The target is the SRCR domain of human neurotrypsin: VRLRGGKNEFEGTVEVYASGVWGTVCSSHWDDSDASVICHQLQLGGKGIAKQTPFSGLGLIPIYWSNVRCRGDEENILLCEKDIWQGGVCPQKMAAAVTCSF

The starting binder is a nanobody, numbered sequentially along its chain: QLQLVESGGGLVQAGGSLRLSCTASGFADIMGWFRQGPGKEREFVASIYSDSPSGYYADSVKGRFTISRDNAKNTLYLQMNSLKSEDTAVYYCATEGRYYDDDFKGKIEDYWGKGTRVTVSS

In silico complex, binder last:
Amino acid sequence: VRLRGGKNEFEGTVEVYASGVWGTVCSSHWDDSDASVICHQLQLGGKGIAKQTPFSGLGLIPIYWSNVRCRGDEENILLCEKDIWQGGVCPQKMAAAVTCSF
Amino acid sequence: QLQLVESGGGLVQAGGSLRLSCTASGFADIMGWFRQGPGKEREFVASIYSDSPSGYYADSVKGRFTISRDNAKNTLYLQMNSLKSEDTAVYYCATEGRYYDDDFKGKIEDYWGKGTRVTVSS
């Protein structure tokens, strides 16, 4: 996992690596518990604040997941429950993003 | 105000190959190719990040097209092999810029080239 497109290393759009390609997460039900798992996994602080950012209007980057449902104490976002993206429309048309702090 | 200029289009026979280039006037983190065939909507072809060794491809071109870039020259490439008549299109280079304010409220600006025409004859 990585953060991309923020103004510094403590913020950005969440990207996950699968099958050789980085992709995004639909922000449906994206909350601070999910964000905190990302921030902890990246060692950028234990306090994550869920953010949303527009998807690329061009569709340059795939969507991999939606409805990520972390408890907040997982070591890694892969251990959280989530839906595999099946296509269609992400409600609100926003990708998952975070701001991390310690 | 980022400018993108495509080149390399032309007429080629089916089964042939062609290499497209796109030069950007400045740094672009993600760049990609789109195409629009006659009477069709514009569709995604491929994209690549500035720091990624591999690209993301539409299923219709996977295995036949290879995207790459030379960051020192701000240049994006598309190597097109095993061309088919359905690959006939105007090919556009594109990128986006993402900007954030202090509250991490982002906006996206899209940048497009004028396109380069590829015609695949049988």

All structures and binding outcomes here are computed, and none has been checked by experiment.

What does D103Q do to a binder position that only grazes the target's K51? Predicted binding stays about the same, so the starting design remains the baseline. Glutamine is just as loosely engaged with K51, which suggests that the negative charge here contributes little.

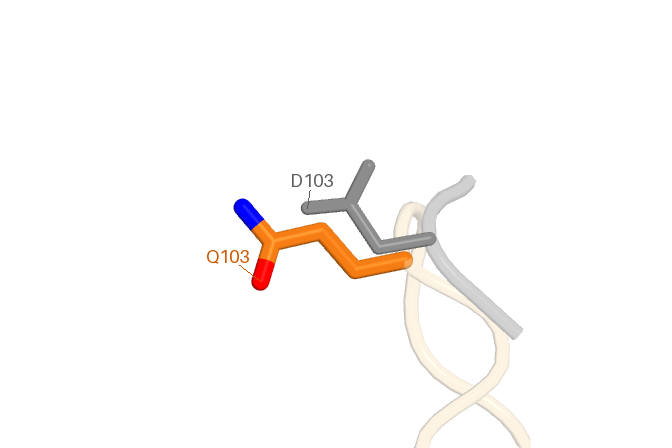
The binder's D103Q edit, with the old side chain in gray and the new in orange; target residues, blue in close-ups, are too distant to appear here. Only one of the repeated predictions is pictured each time, with dashes for its possible hydrogen bonds; a bond that most other predictions lack is treated as absent in the text.

Would a larger ring help at binder position 104? F104W replaces a phenylalanine resting on the target's E11, G12, K51 and A97. Predicted affinity holds level, and the edit is dropped. Tryptophan keeps those partners and adds G6 and T53, but the binder's R98 and Y100 each lose a hydrogen bond, perhaps cancelling the gain.

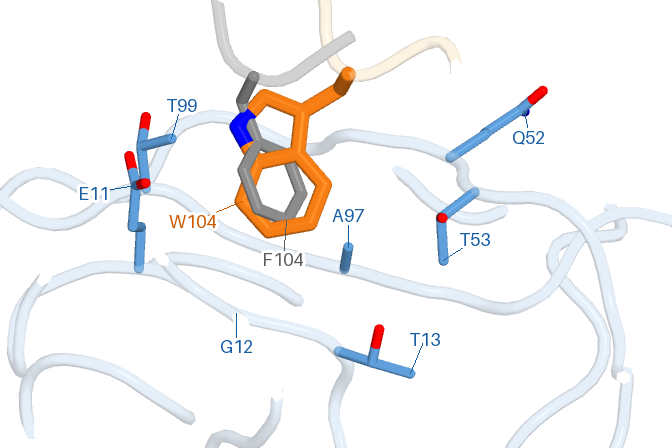
F104W among target residues including E11, G12, T53 and A97.

What happens when E96K reverses a charge? The binder's glutamate hydrogen-bonds to target S56 and lies against S56 and L60. Predicted binding is weaker, so E96 stays. Lysine bonds to the backbone of target P54 instead and leaves L60, suggesting that the shorter, hydrogen-bond-accepting glutamate fits this spot better.

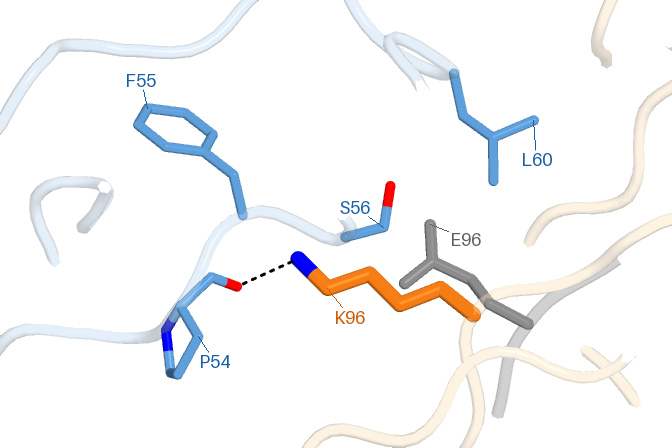
E96K beside the target's P54, F55, S56 and L60.

How does Y49R fare, given that the tyrosine touches target R4, E15 and I61 and hydrogen-bonds to E15? Predicted affinity increases, making this the new baseline. Arginine keeps the I61 contact and forms a salt bridge with E15. In this design, that pairing seems to outweigh the cost of bringing a positive charge near the target's R2 and R4.

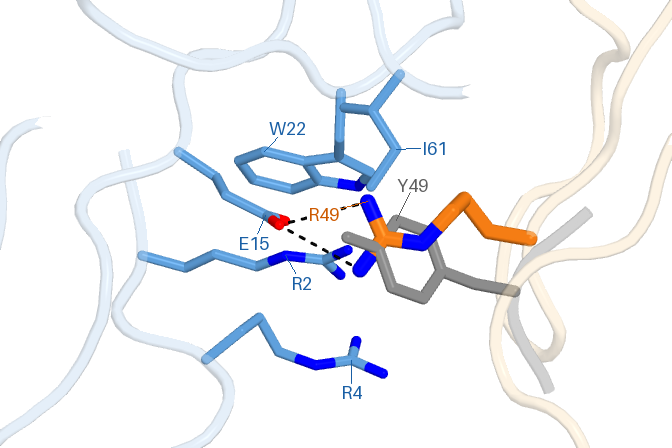
Y49R with the target's R2, R4, E15, W22 and I61.

Does P53S matter, when the binder's proline only brushes target Y17? Predicted binding is essentially unchanged, and the baseline stands. Serine finds no lasting partner, while the binder loses contacts with target G20 and a salt bridge to K7. Those peripheral interactions appear to count for little.

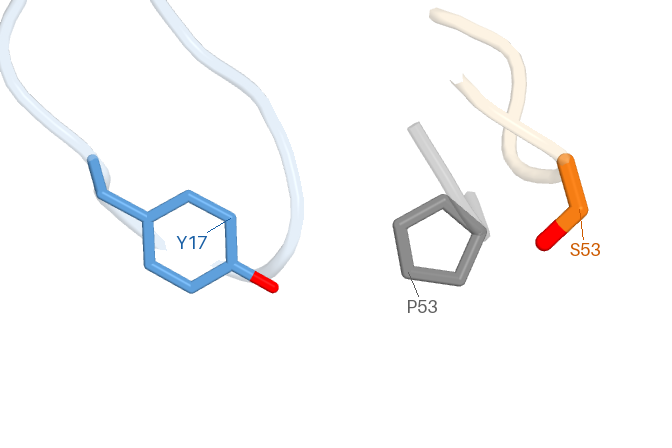
P53S near the target's Y17.

What if Y56V shrinks the side chain lying on target P62? Predicted affinity decreases, and tyrosine is retained. Valine still touches P62 and also reaches target V21, so its own contacts do not explain the drop. Losses elsewhere, including the packing of binder E96 against target S56, may contribute.

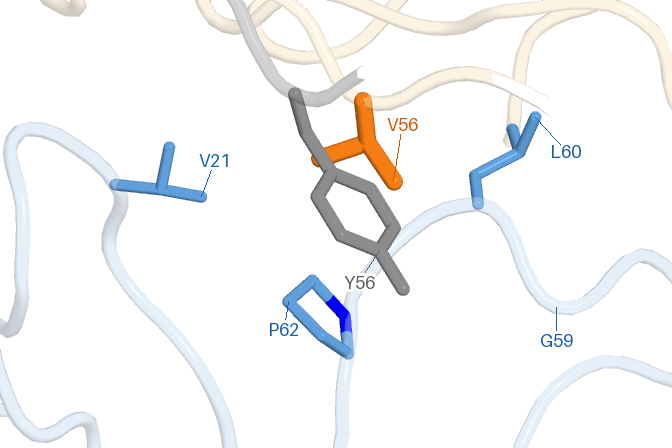
Y56V facing the target's V21, G59, L60 and P62.

What comes of combining P53S, Y100Q, K105F and D110V? In the baseline, P53 skims target Y17, Y100 touches target G5 and T53 and hydrogen-bonds to T13, K105 has no regular partner, and D110 sits against target L58. Predicted binding is stronger, and all four edits are carried forward.

S53 and Q100 make no sustained contact, but F105 now lies on the target's K51 and T53, and V110 offers target L58 a nonpolar neighbor in place of a charge. Better hydrophobic packing is a plausible reason, though this round cannot credit any single edit.

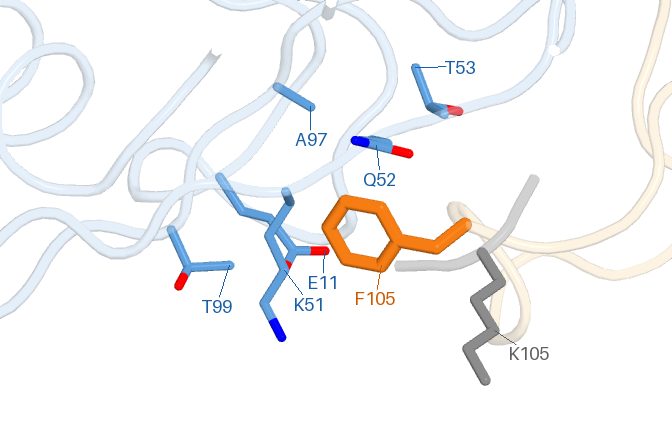
K105F with nearby target residues including E11, K51, T53 and A97.

How does the new baseline respond to F104T, which removes a ring spread over target G5, G6, G12, T13 and T53? Predicted affinity decreases, so the edit is set aside. Threonine hydrogen-bonds to the backbone of target G5 and touches G6 and K7, which apparently does not repay the lost coverage of the strand residues.

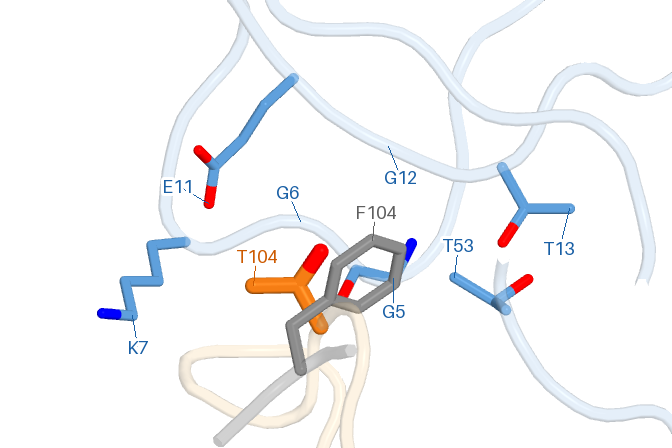
F104T beside target residues including G5, G6, K7 and T53.

What about S47M, R49E, D102W and F104L together? Binder S47 hydrogen-bonds to the backbone of target L60, R49 pairs with target E15, the D102 backbone bonds to target K7, and F104 covers the patch around target G12. Predicted binding is far weaker, and none of the edits is kept. No reliable binding pose emerges, so there are no new contacts to read. Crowding at L60 and repulsion from E15 are possible causes.

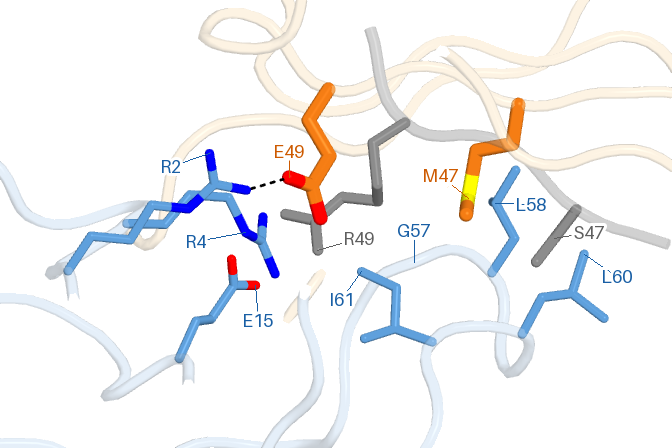
R49E and S47M with target residues including R2, R4, E15 and L60.

Does one extra methylene make a difference in D102E? The binder's aspartate bonds through its backbone to target K7. Predicted affinity increases slightly, and E102 joins the baseline. The glutamate has no persistent target contact, although binder F105 gains one with target Q52. Any benefit is probably indirect.

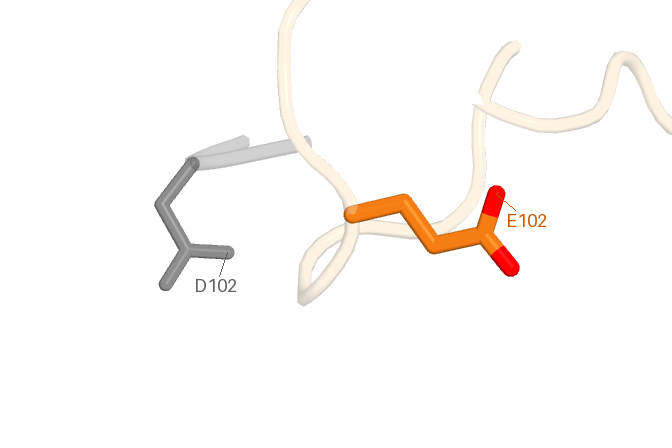
D102E, with the old binder overlaid on the new pose and no target residue near enough to draw.

What does R98Y change, where arginine makes only glancing contact with target G5, T13, T53 and P54? The result is weaker predicted binding, and R98 stays. Tyrosine settles on nothing, while binder D51 loses its salt bridge to target R4. The cost may come from such shifts elsewhere in the interface.

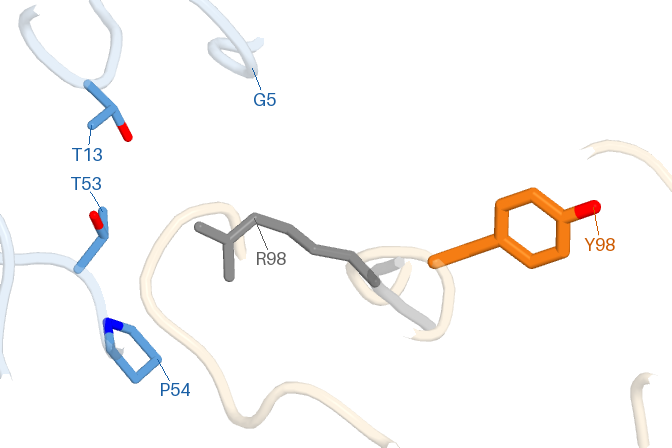
R98Y near the target's G5, T13, T53 and P54.

How much does a hydroxyl matter? Y56F removes it from the binder ring that rests on target V21 and P62. Predicted affinity decreases, leaving the baseline as it is. Phenylalanine holds P62 but loses V21. Both replacements at this position point to a preference for the whole tyrosine, though no hydrogen bond is seen that would explain it.

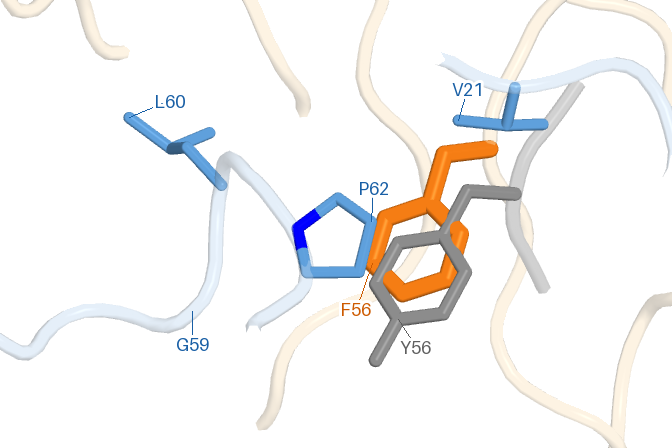
Y56F against the target's V21, G59, L60 and P62.

What follows from D51W, S54Y, G106Y and V110N? Beforehand, D51 forms salt bridges with target R2 and R4, S54 touches target G20, G106 grazes target P54, and V110 meets target L58. Predicted affinity decreases sharply, and the set is discarded. The binder cannot be placed with confidence. Losing the salt bridges while adding three bulky rings could be responsible, but the effects cannot be separated.

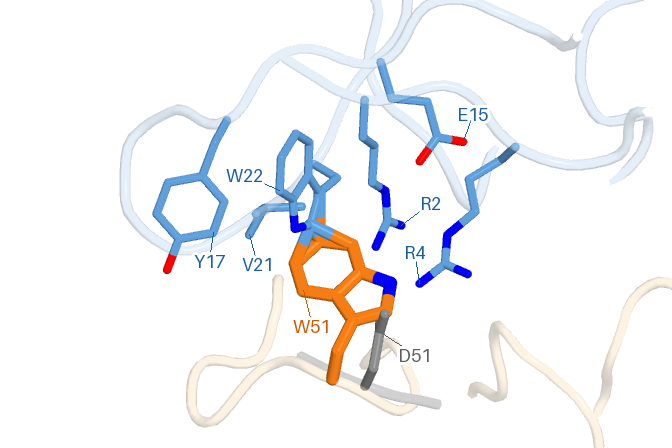
D51W among target residues including R2, R4, Y17 and W22.

What if R49Y restores the original tyrosine, giving up the salt bridge to target E15 and the positive charge beside R2 and R4? Predicted binding is about equal, so R49 remains. Tyrosine hydrogen-bonds to E15 and packs against target R4, W22 and I61. Both residues can engage E15, and arginine's earlier advantage seems to depend on the rest of the binder.

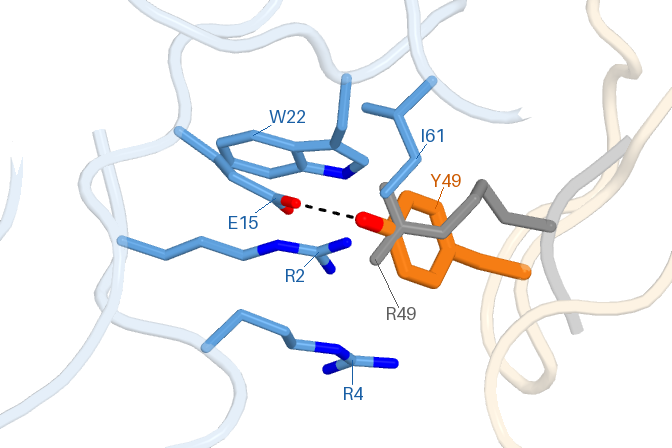
R49Y with the target's R2, R4, E15, W22 and I61.

How do D51K, S54H, D103Y and F104Y behave as a group? Binder D51 pairs with target R2 and R4, S54 contacts target G20, D103 brushes target K7, and F104 covers target G6, G12, T53 and A97. Binding is predicted to be weaker, and the baseline holds. H54 and Y103 act much like their predecessors, but the binder's K51 and Y104 have no stable partners. Placing lysine by two arginines is a likely liability, though it is not tested alone.

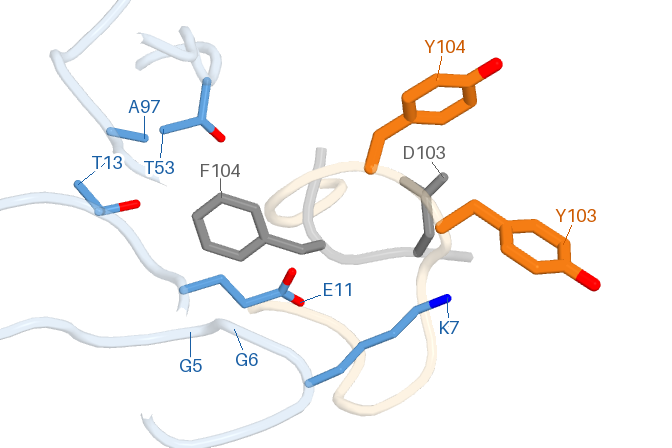
F104Y and D103Y near target residues including G6, K7, T53 and A97.

What does a nonpolar side chain do at binder position 96? E96L replaces the glutamate that hydrogen-bonds to target S56 and touches L60. Predicted binding is much weaker, and the edit is rejected. There is no trustworthy pose to inspect. Still, neither leucine nor lysine can accept a side-chain hydrogen bond, so both results fit a need for glutamate's link to S56.

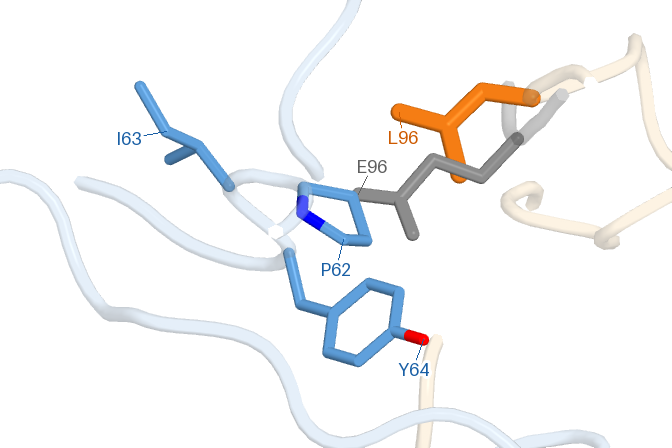
E96L, with the old binder overlaid on the new pose, beside the target's P62, I63 and Y64.

Where do R49F, S52D, F105G and V110A lead? In the baseline, R49 pairs with target E15, S52 skims target G20 and W22, F105 lies along target K51, Q52 and T53, and V110 touches target L58. Predicted affinity decreases steeply, and all four are dropped.

F49 packs against target R4, E15 and I61, D52 gains a salt bridge to target R2 as binder D51 loses its own, and A110 still reaches L58. G105 hardly meets the target. Losing that ring and the polar link to E15 may both contribute.

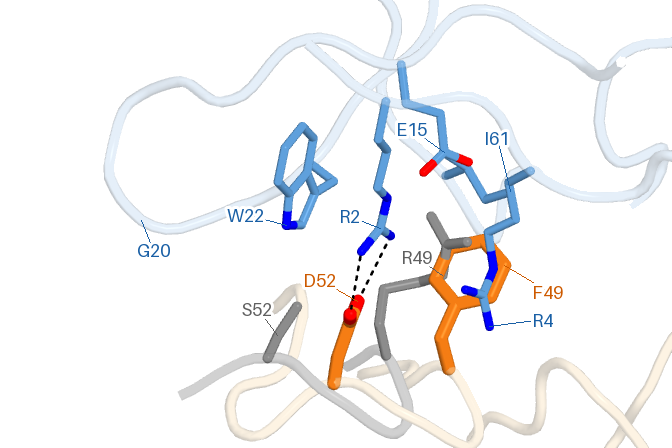
R49F and S52D with target residues including R2, R4, E15 and I61.

What happens when F104S puts a small polar residue in place of the ring on target G6, G12, T53 and A97? Predicted binding is stronger, and this becomes the baseline. Serine hydrogen-bonds to target E11 and the backbone of K7, while the binder's F105 spreads onto target E11, G12 and A97.

The neighboring ring seems to take over the vacated surface as serine adds polar contacts. Threonine, tried on an earlier baseline, bonds to target G5 instead and brings no such gain for F105, which may explain the difference.

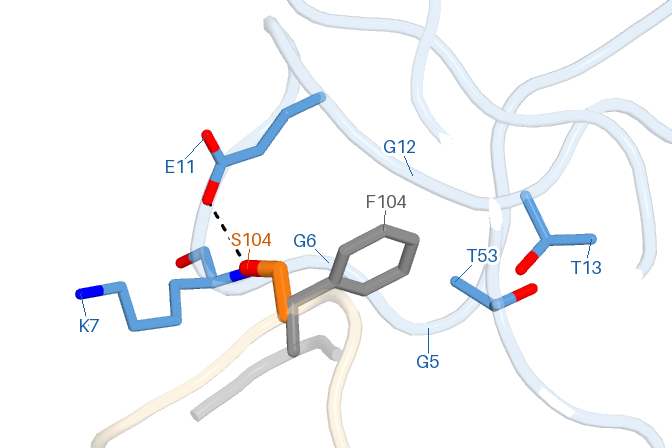
F104S beside target residues including G6, K7, E11 and G12.

What is the effect of D101S, E102D, S104F and F105Y? Binder D101 and E102 only graze target K7, S104 bonds to target K7 and E11, and F105 covers target E11, G12, K51, T53 and A97. Predicted affinity decreases, so the baseline is kept. S101 and D102 have no lasting contacts, F104 reclaims its old patch without serine's hydrogen bonds, and Y105 touches only target K51 and T53. Undoing the serine and phenylalanine pairing is a likely cause, though no edit is isolated.

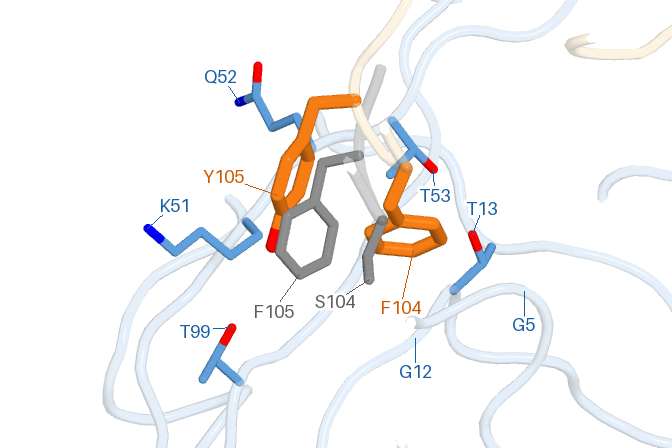
S104F and F105Y with target residues including G5, G12, K51 and T53.

The best design carries Y49R, P53S, Y100Q, D102E, F104S, K105F and D110V, and its predicted binding is far stronger than that of the start: QLQLVESGGGLVQAGGSLRLSCTASGFADIMGWFRQGPGKEREFVASIRSDSSSGYYADSVKGRFTISRDNAKNTLYLQMNSLKSEDTAVYYCATEGRYQDEDSFGKIEVYWGKGTRVTVSS

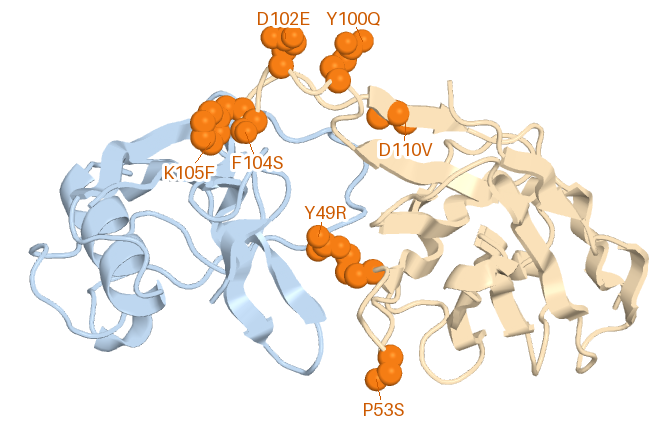
The final complex, with the target in pale blue, the binder in pale orange and the side chains that differ from the start as orange spheres.

The predictions favor a binder that surrounds the target's L58, L60, I61 and P62 loop with nonpolar and aromatic side chains, here I30, F34, F44, Y56, V110 and W112. Tyrosine does better at 56 than valine or phenylalanine. Hydrogen bonds secure the same loop, from binder S47 to the backbone of target L60 and from binder E96 to target S56.

At the charged patch, the favored design sets acidic D29 against target R4 and D51 against both R2 and R4, with arginine or tyrosine at binder position 49 as a polar partner for target E15. At 104 and 105, the predictions prefer a serine bonding to target K7 and E11, next to a phenylalanine covering the surface around target G12, T53 and A97.

They argue against lysine or leucine at binder position 96, tyrosine at 98 and threonine at 104. Replacing the binder's S47, D51 or F105 also looks risky, although that evidence comes only from combined edits.